# Side-chain requirements of a minibinder against an IS4 family transposase

This site on an IS4 family transposase from Enterobacterales poses a problem of mixed chemistry. Its helices present a largely nonpolar surface, while the adjoining strands and loops mingle hydrophobic and charged side chains. A binder must cover the former without burying unpartnered polar groups. Structures and outcomes alike come from computational prediction, and no binding has been measured.

Target sequence: MPLQTVCQKFFSASLPDVHSFRINVLVSMAVALTHGADLTLTSLGRSLPGRAHVKNKIKRVDRALGNTALHRDIPRIQHLLTHTITSLMPFCVIAVDWTGWHDRNWYLLRASLVCNGRSLPLMSEVVPAELAQNSDVQCRFLDRLHDAIPKDKAVTIITDAGFRTDWFRHVSQLGWSFTGRVRGCISFRLDGDKSG

Starting binder, with 81 residues and three helices: MVFLAFVLLIQHKLDYYQVRRAMKERGDSDDDIDKLDRALKTVGRKLKKLIKAVENGASKKKIQKALDNFIQAMEDFADTV

Co-folded model of the target and the binder:
């Protein structure tokens, strides 16, 4: 069965609330990448199936890339992908870190599955720099992660810098373990038994 | 394996979409956006090689090498952000 057809069926069945056109655009973009296609509106439009005029295909891609609905779909898609990946693991060690935030007015909060010293992406969120230390934003991201991972999965959260006491308390409240280092602070583990 | 690798590519496409929008809205340079574009294309090319190795029935060692290269490209993409 062709990879594109398998992926389209998987996403359509798993995300009934996401319009099939947006699923098709996402999967088509990913397939185009495997064939070395450029990410220009013209090249992506030409990659779309169907007999529509190329100009109209380009407009469809342009609307999809700028479409607020597609951006709102991203958390649901990330939820599905995180669940799919973590369900395959006997237990999860998940690194949560920031990228780019010190040199920009925004940063990417990212959760990755640690496997044999390598990182596999799970989910992410762009956060404005003025919210970098906001514990509500950090804990909301942790809730998204928790909602996606099977409830009986043993999870250890690894963090570097930029996370505070509220974050670690929240990790424990979810029934998860943590190992982390805050600049100038000593890390410790909390057993999640009482919160679970 | 091939389905899971394609799922990981889609995850990077979602990261790309979010980051590119932030770069444009927050005034990052075109050079930074070009670097991100190139990093994503590399992830795609490494996945293509992995898919071909699996479909062609390549040796376990050759398939593992292609997988390691794909994972490395994903890590390099994260470093571009």
């Amino acid at each position: 069965m062709p990879l594109q057809t398998v992926c389209q069926k998987f996403f359509s069945a798993s995300l009934p609330d996401v319009h099939s056109f947006r699923i098709n655009v996402l999967v088509s973009m990913a397939v185009a990448l495997t064939h070395g296609a450029d990410l220009t509106l013209t090249s992506l439009g030409r990659s779309l199936p169907g007999r529509a005029h190329v100009k109209n295909k380009i407009k469809r891609v342009d609307r999809a890339l700028g479409n607020t609905a597609l951006h709102r779909d991203i958390p649901r898609i990330q939820h599905l992908l995180t669940h799919t990946i973590t369900s395959l693991m006997p237990f999860c060690v998940i690194a949560v870190d920031w990228t780019g935030w010190h040199d920009r007015n925004w940063y990417l909060l990212r959760a990755s599955l640690v496997c044999n010293g390598r990182s596999l992406p799970l989910m992410s969120e762009v956060v404005p720099a003025e919210l970098a230390q906001n514990s509500d934003v950090q804990c909301r991201f942790l809730d998204r992660l928790h909602d996606a991972i099977p409830k009986d999965k043993a999870v250890t959260i690894i963090t570097d810098a930029g996370f505070r006491t509220d974050w670690f308390r929240h990790v424990s409240q979810l029934g998860w373990s943590f190992t982390g280092r805050v600049r100038g602070c000593i890390s410790f583990r909390l057993d999640g038994d009482k919160s679970g | 394996m091939v389905f899971l690798a394609f799922v990981l590519l889609i995850q990077h496409k979602l990261d790309y979409y979010q980051v590119r929008r932030a770069m444009k809205e927050r005034g990052d340079s075109d050079d930074d956006i070009d670097k991100l574009d190139r990093a994503l294309k590399t992830v795609g090319r490494k996945l293509k090689k992995l898919i071909k190795a699996v479909e062609n029935g390549a040796s376990k060692k050759k398939i593992q090498k292609a997988l390691d290269n794909f994972i490395q490209a994903m890590e390099d993409f994260a470093d571009t952000v």

Each round mutates the parent, the best design so far.

Round 1. Val19Leu, Glu75Arg and Ala78Met send predicted binding sharply down. In the parent, Val19 rests against target Trp106 and Leu108, and Glu75 pairs with target Arg118. The variant cannot be placed reliably, although repulsion between two arginines is a plausible contributor.

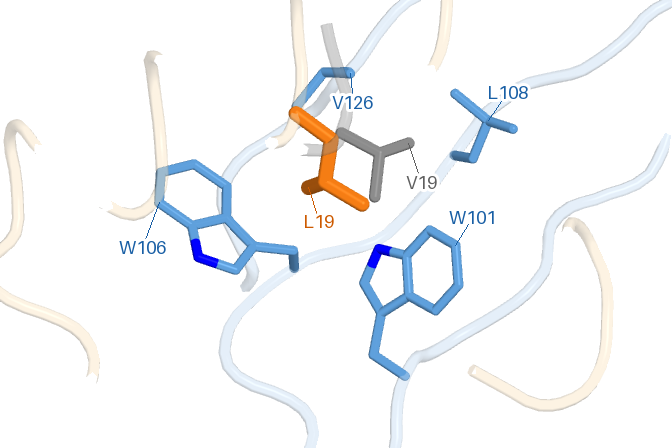
Val19Leu near target Trp106 and Leu108, with the old side chain gray, the new one orange and target residues blue. Only one of the repeated predictions is pictured each time, with dashes for its possible hydrogen bonds; the text goes by what most predictions agree on, which may be fewer bonds.

Round 2. Here Tyr17His, Arg21Val and Ile71Asp greatly lower predicted binding. The original residues meet target Leu65 and Leu70, His71, and Arg118, respectively. No dependable complex emerges, so a cost from lost nonpolar surface or the missing hydrogen bond to His71 remains conjecture.

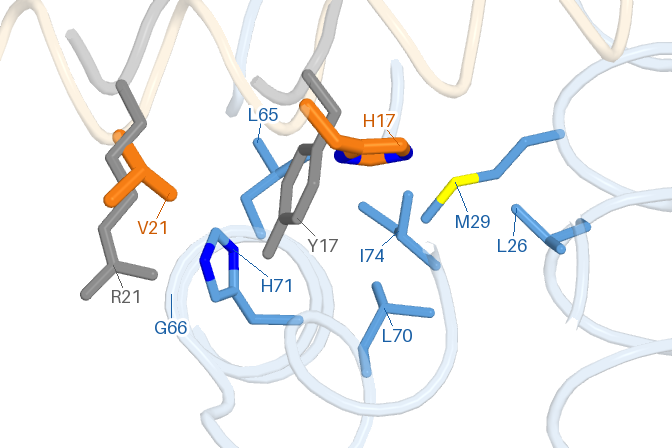
Tyr17His and Arg21Val near target Leu65, Leu70 and His71.

Round 3. Phe6Leu, Leu9Phe and Arg26Pro disfavor modelled binding. Binder position 6 keeps target Leu3 and Cys7 but loses Val27, Ala30 and Val31, suggesting that leucine cannot span this patch. Binder Phe9 retains the existing partners, whereas Pro26 gives up target Asn105 and Trp106.

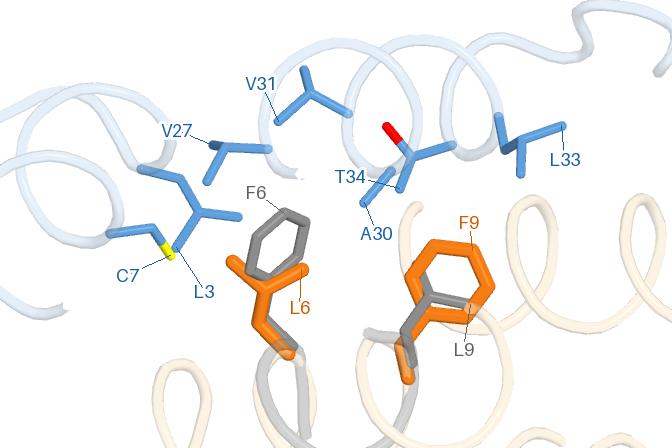
Phe6Leu and Leu9Phe near target Leu3, Ala30 and Leu33.

Round 4. Introduced together, Leu9Phe, Arg21Lys and Val81Leu are a predicted improvement and are carried forward. Binder Phe9 adds target Thr34 to Ala30 and Leu33, and Lys21 stays against target His71 without the hydrogen bond. The binder's terminal Leu81 trades target Thr99 and Trp106 for Arg110 while keeping Leu108. Fuller packing may explain the gain, but no mutation is isolated.

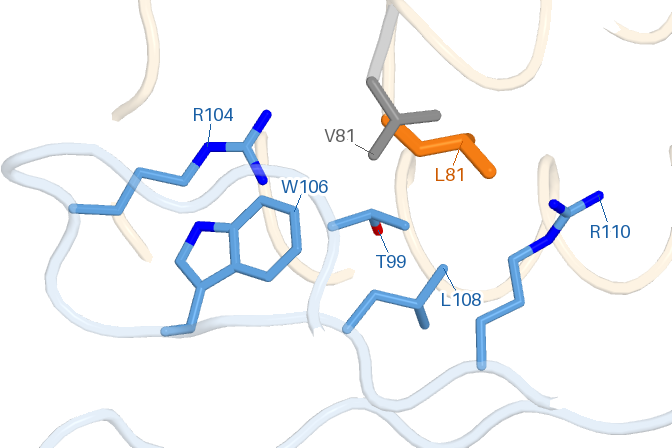
Val81Leu near target Leu108 and Arg110.

Round 5. With Asp28Met, Ile71Asp and Leu81Trp, computed binding falls steeply. The binder's placement becomes uncertain. Methionine cannot reproduce the salt bridge to target Arg104, and tryptophan may be too bulky beside target Leu108 and Arg110.

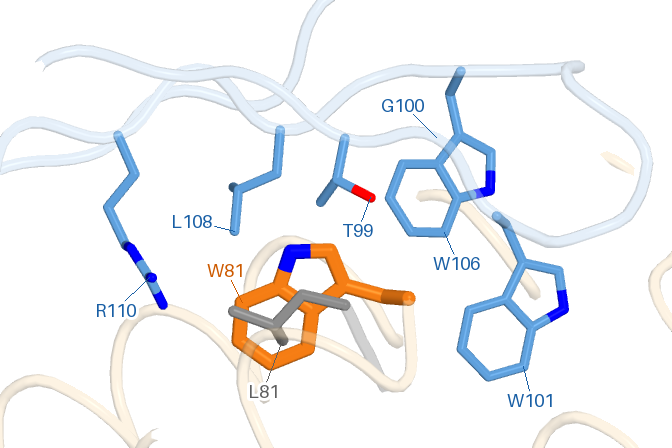
Leu81Trp near target Trp106, Leu108 and Arg110.

Round 6. Here Lys24Tyr, Ile51Asn and Leu81Asn lower expected binding drastically. In the parent, Lys24 pairs with target Asp62, Ile51 grazes target Leu3, and Leu81 lies against target Leu108. Removing the charge or the terminal hydrophobe could matter, but no trustworthy arrangement is available to show it.

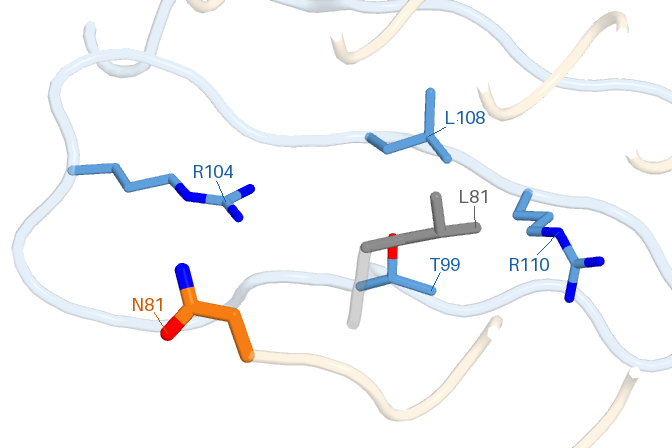
Leu81Asn, overlaid on the parent's pose, near target Leu108 and Arg110.

Round 7. Ile10Leu and Val19Arg strongly disfavor predicted binding. The parent's Ile10 sits among target Phe11, Leu26 and Leu81, and its Val19 against target Trp106 and Leu108. The variant has no well-defined position, perhaps because altered branching or added charge fits these nonpolar surroundings poorly.

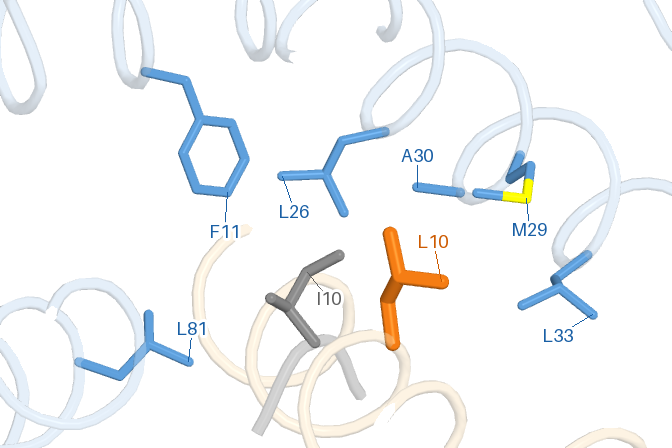
Ile10Leu near target Phe11, Leu26 and Leu81.

Round 8. In this binder, Phe6Pro, Gln11Met and Leu81Tyr are a major predicted setback. No reliable complex results. Proline probably distorts the first helix, and methionine cannot replace the hydrogen bonds from binder Gln11 to the backbone of target Pro121 and Leu122.

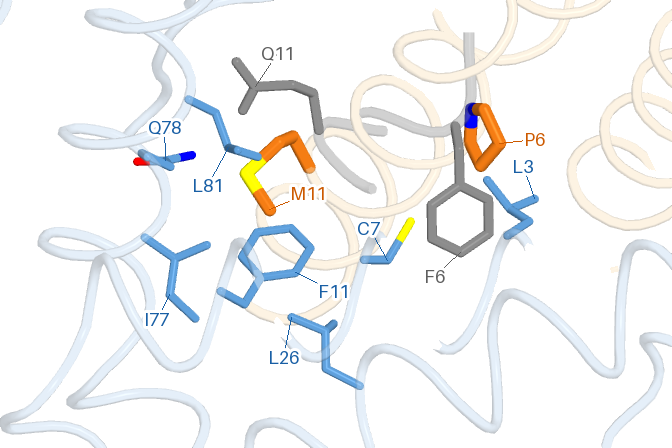
Gln11Met and Phe6Pro, overlaid on the parent's pose, near target Cys7 and Leu81.

Round 9. With Leu14His, Leu47Phe and Gln72Ser, modelled binding drops sharply. The parent's Leu14 lies against target Ile74, Ile77 and Gln78, a mostly nonpolar setting that may not suit histidine. Its Leu47 meets target Thr34, and its Gln72 hydrogen-bonds to target Arg118. The new contacts are too uncertain to describe.

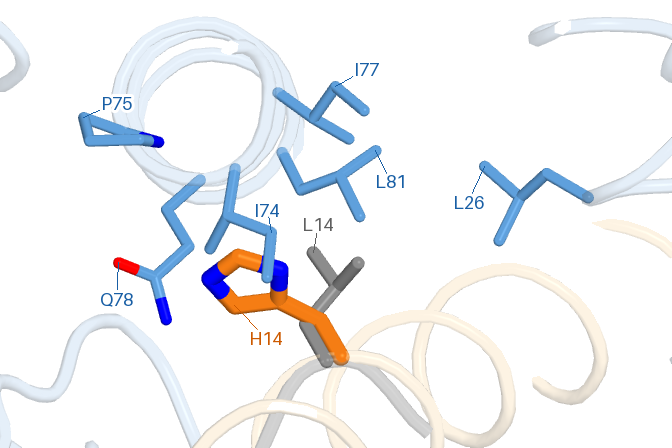
Leu14His, overlaid on the parent's pose, near target Ile74 and Ile77.

Round 10. Here Gln18Met, Lys24Arg and Asp28Trp lower computed binding. Binder Met18 still touches target Ile74 and Ser124 but lacks the hydrogen bond to the serine. The salt bridges to target Asp62 and Arg104 also disappear, so accumulated polar losses may be responsible.

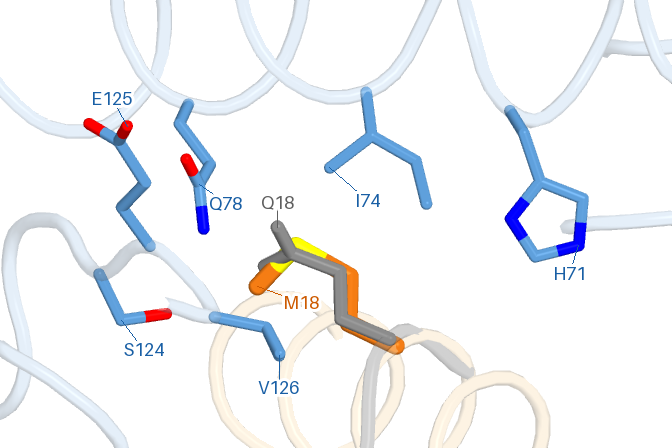
Gln18Met near target Ile74 and Ser124.

Round 11. Phe6Met, Gln18Glu and Lys21Leu, all in the first helix, heavily disfavor predicted binding. Of the patch once covered by the ring, binder Met6 retains only target Ala30, a likely cost. Binder Glu18 shifts its hydrogen bond from target Ser124 to His71, while Leu21 finds no lasting partner.

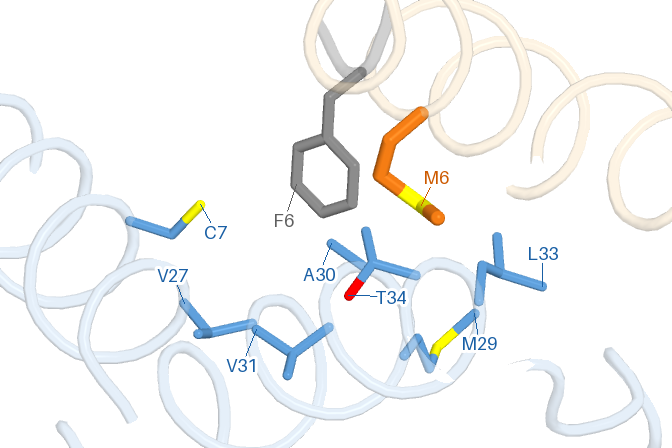
Phe6Met near target Val27, Ala30 and Val31.

Round 12. Together, Val2Phe, Phe6Thr and Val19Ile are a severe setback for modelled binding. Binder Phe2 merely brushes target Leu3, and Thr6 scarcely reaches target Leu3, Cys7 and Ala30. Because binder Ile19 preserves the valine's partners, the loss probably originates near the start of the helix.

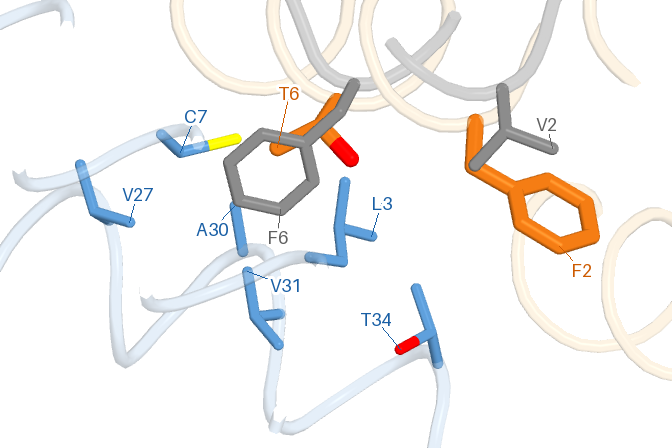
Phe6Thr and Val2Phe near target Leu3, Cys7 and Ala30.

Round 13. With Lys13Ile and Lys48Gly, predicted binding goes up, and both mutations enter the parent. Binder position 13 moves from target Ala30 and Leu33 to Leu26 and Ala30, a nonpolar surface that plausibly prefers an uncharged neighbor. Binder Gly48 largely surrenders the lysine's contact with target Thr34 and His35.

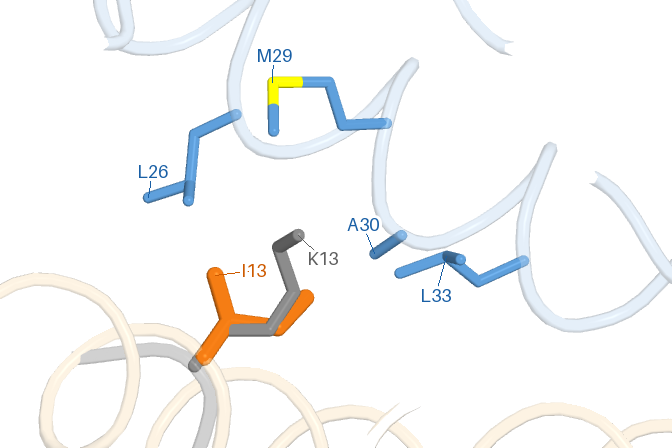
Lys13Ile near target Leu26, Ala30 and Leu33.

Round 14. Here Ile13Met, Asp28Ser and Ile51Asn keep expected binding roughly steady, and the parent is retained. Binder Met13 covers target Met29, Ala30 and Leu33, apparently serving as an alternative hydrophobe. Binder Ser28 forfeits the salt bridge to target Arg104, suggesting that it is dispensable here, and position 51 remains peripheral.

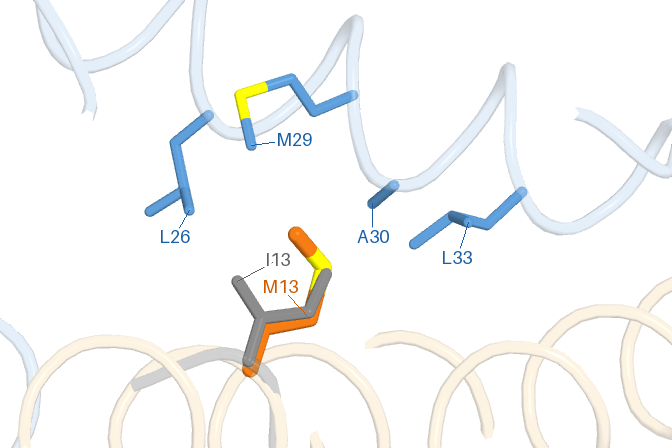
Ile13Met near target Met29, Ala30 and Leu33.

Round 15. Tyr16Met, Leu47His and Ile71Ser strongly disfavor computed binding. Binder Met16 keeps target Leu39, His47 gains a hydrogen bond to target Thr34, and Ser71 nearly loses target Arg118. Elsewhere, first-helix contacts with target Leu81, Ile85 and Leu88 are lost, which may outweigh the new bond.

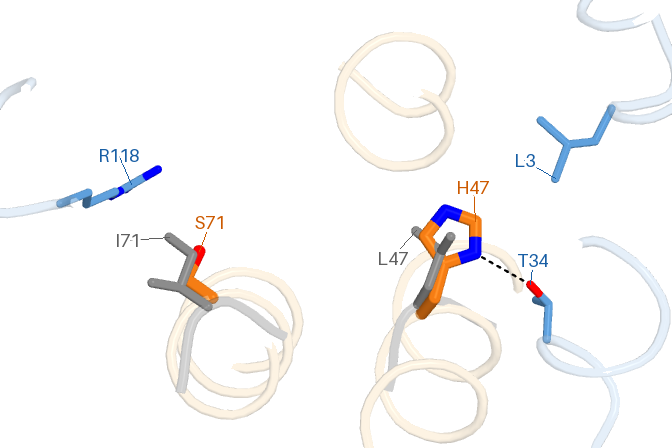
Leu47His and Ile71Ser near target Thr34 and Arg118.

Round 16. Introduced into the parent, Val7Leu, Phe9Leu and Tyr17Ile are a predicted improvement, and all are kept. Binder Leu7 exchanges target Ile85 for Phe10 and Phe11, plausibly benefiting from its longer reach. The restored Leu9 releases target Thr34. Binder Ile17 holds target Leu65 and His71 without the tyrosine's hydrogen bonds to the target backbone, which therefore seem inessential.

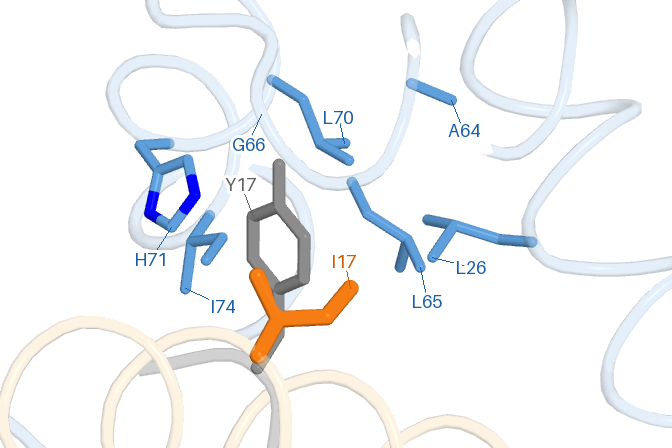
Tyr17Ile near target Leu65 and His71.

Round 17. With Leu40Trp and Leu47Gln, modelled binding declines steeply. Binder Trp40 still meets target Leu33 and Leu39, and Gln47 still meets target Thr34, so local contacts do not explain the result. The loss of binder Gln11's hydrogen bond to target Pro121 hints at a wider shift.

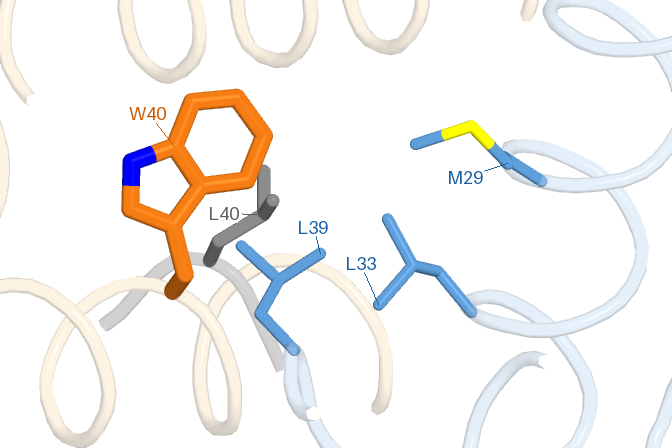
Leu40Trp near target Met29, Leu33 and Leu39.

The best design is that of round 16, predicted to bind far better than the start. It carries Val7Leu, Lys13Ile, Tyr17Ile, Arg21Lys, Lys48Gly and Val81Leu.

Final sequence: MVFLAFLLLIQHILDYIQVRKAMKERGDSDDDIDKLDRALKTVGRKLGKLIKAVENGASKKKIQKALDNFIQAMEDFADTL

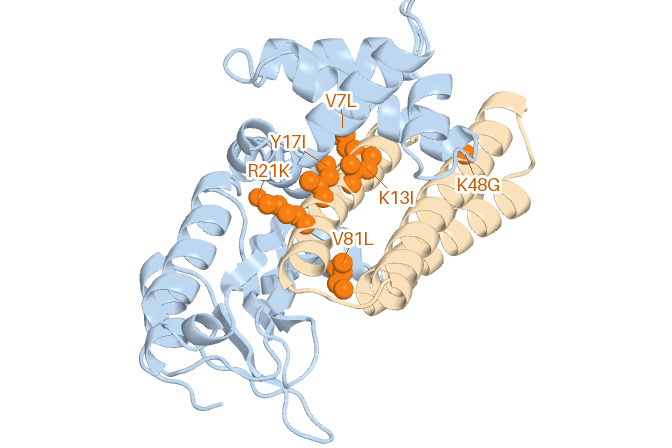
The final complex, with the target pale blue, the binder pale orange and side chains differing from the start as orange spheres.

Because mutations come in groups, preferences at single positions are inferences. The predictions favor a hydrophobic face on the binder's first helix: phenylalanine at 6, leucine at 7 and 14, isoleucine at 10 and 17, isoleucine or methionine at 13, and valine at 19. Position 9 accepts leucine or phenylalanine. Around this face, the favored design keeps hydrogen bonds from binder Gln11 and Gln18, and pairs binder Asp15 and Glu75 with target Arg110 and Arg118. Aliphatic residues at binder positions 40, 47, 71 and 81 complete the interface. The predictions argue against replacing binder Phe6, reversing the charge at 75, placing polar residues at 14, 47 or 71, or ending the chain with an aromatic or polar side chain.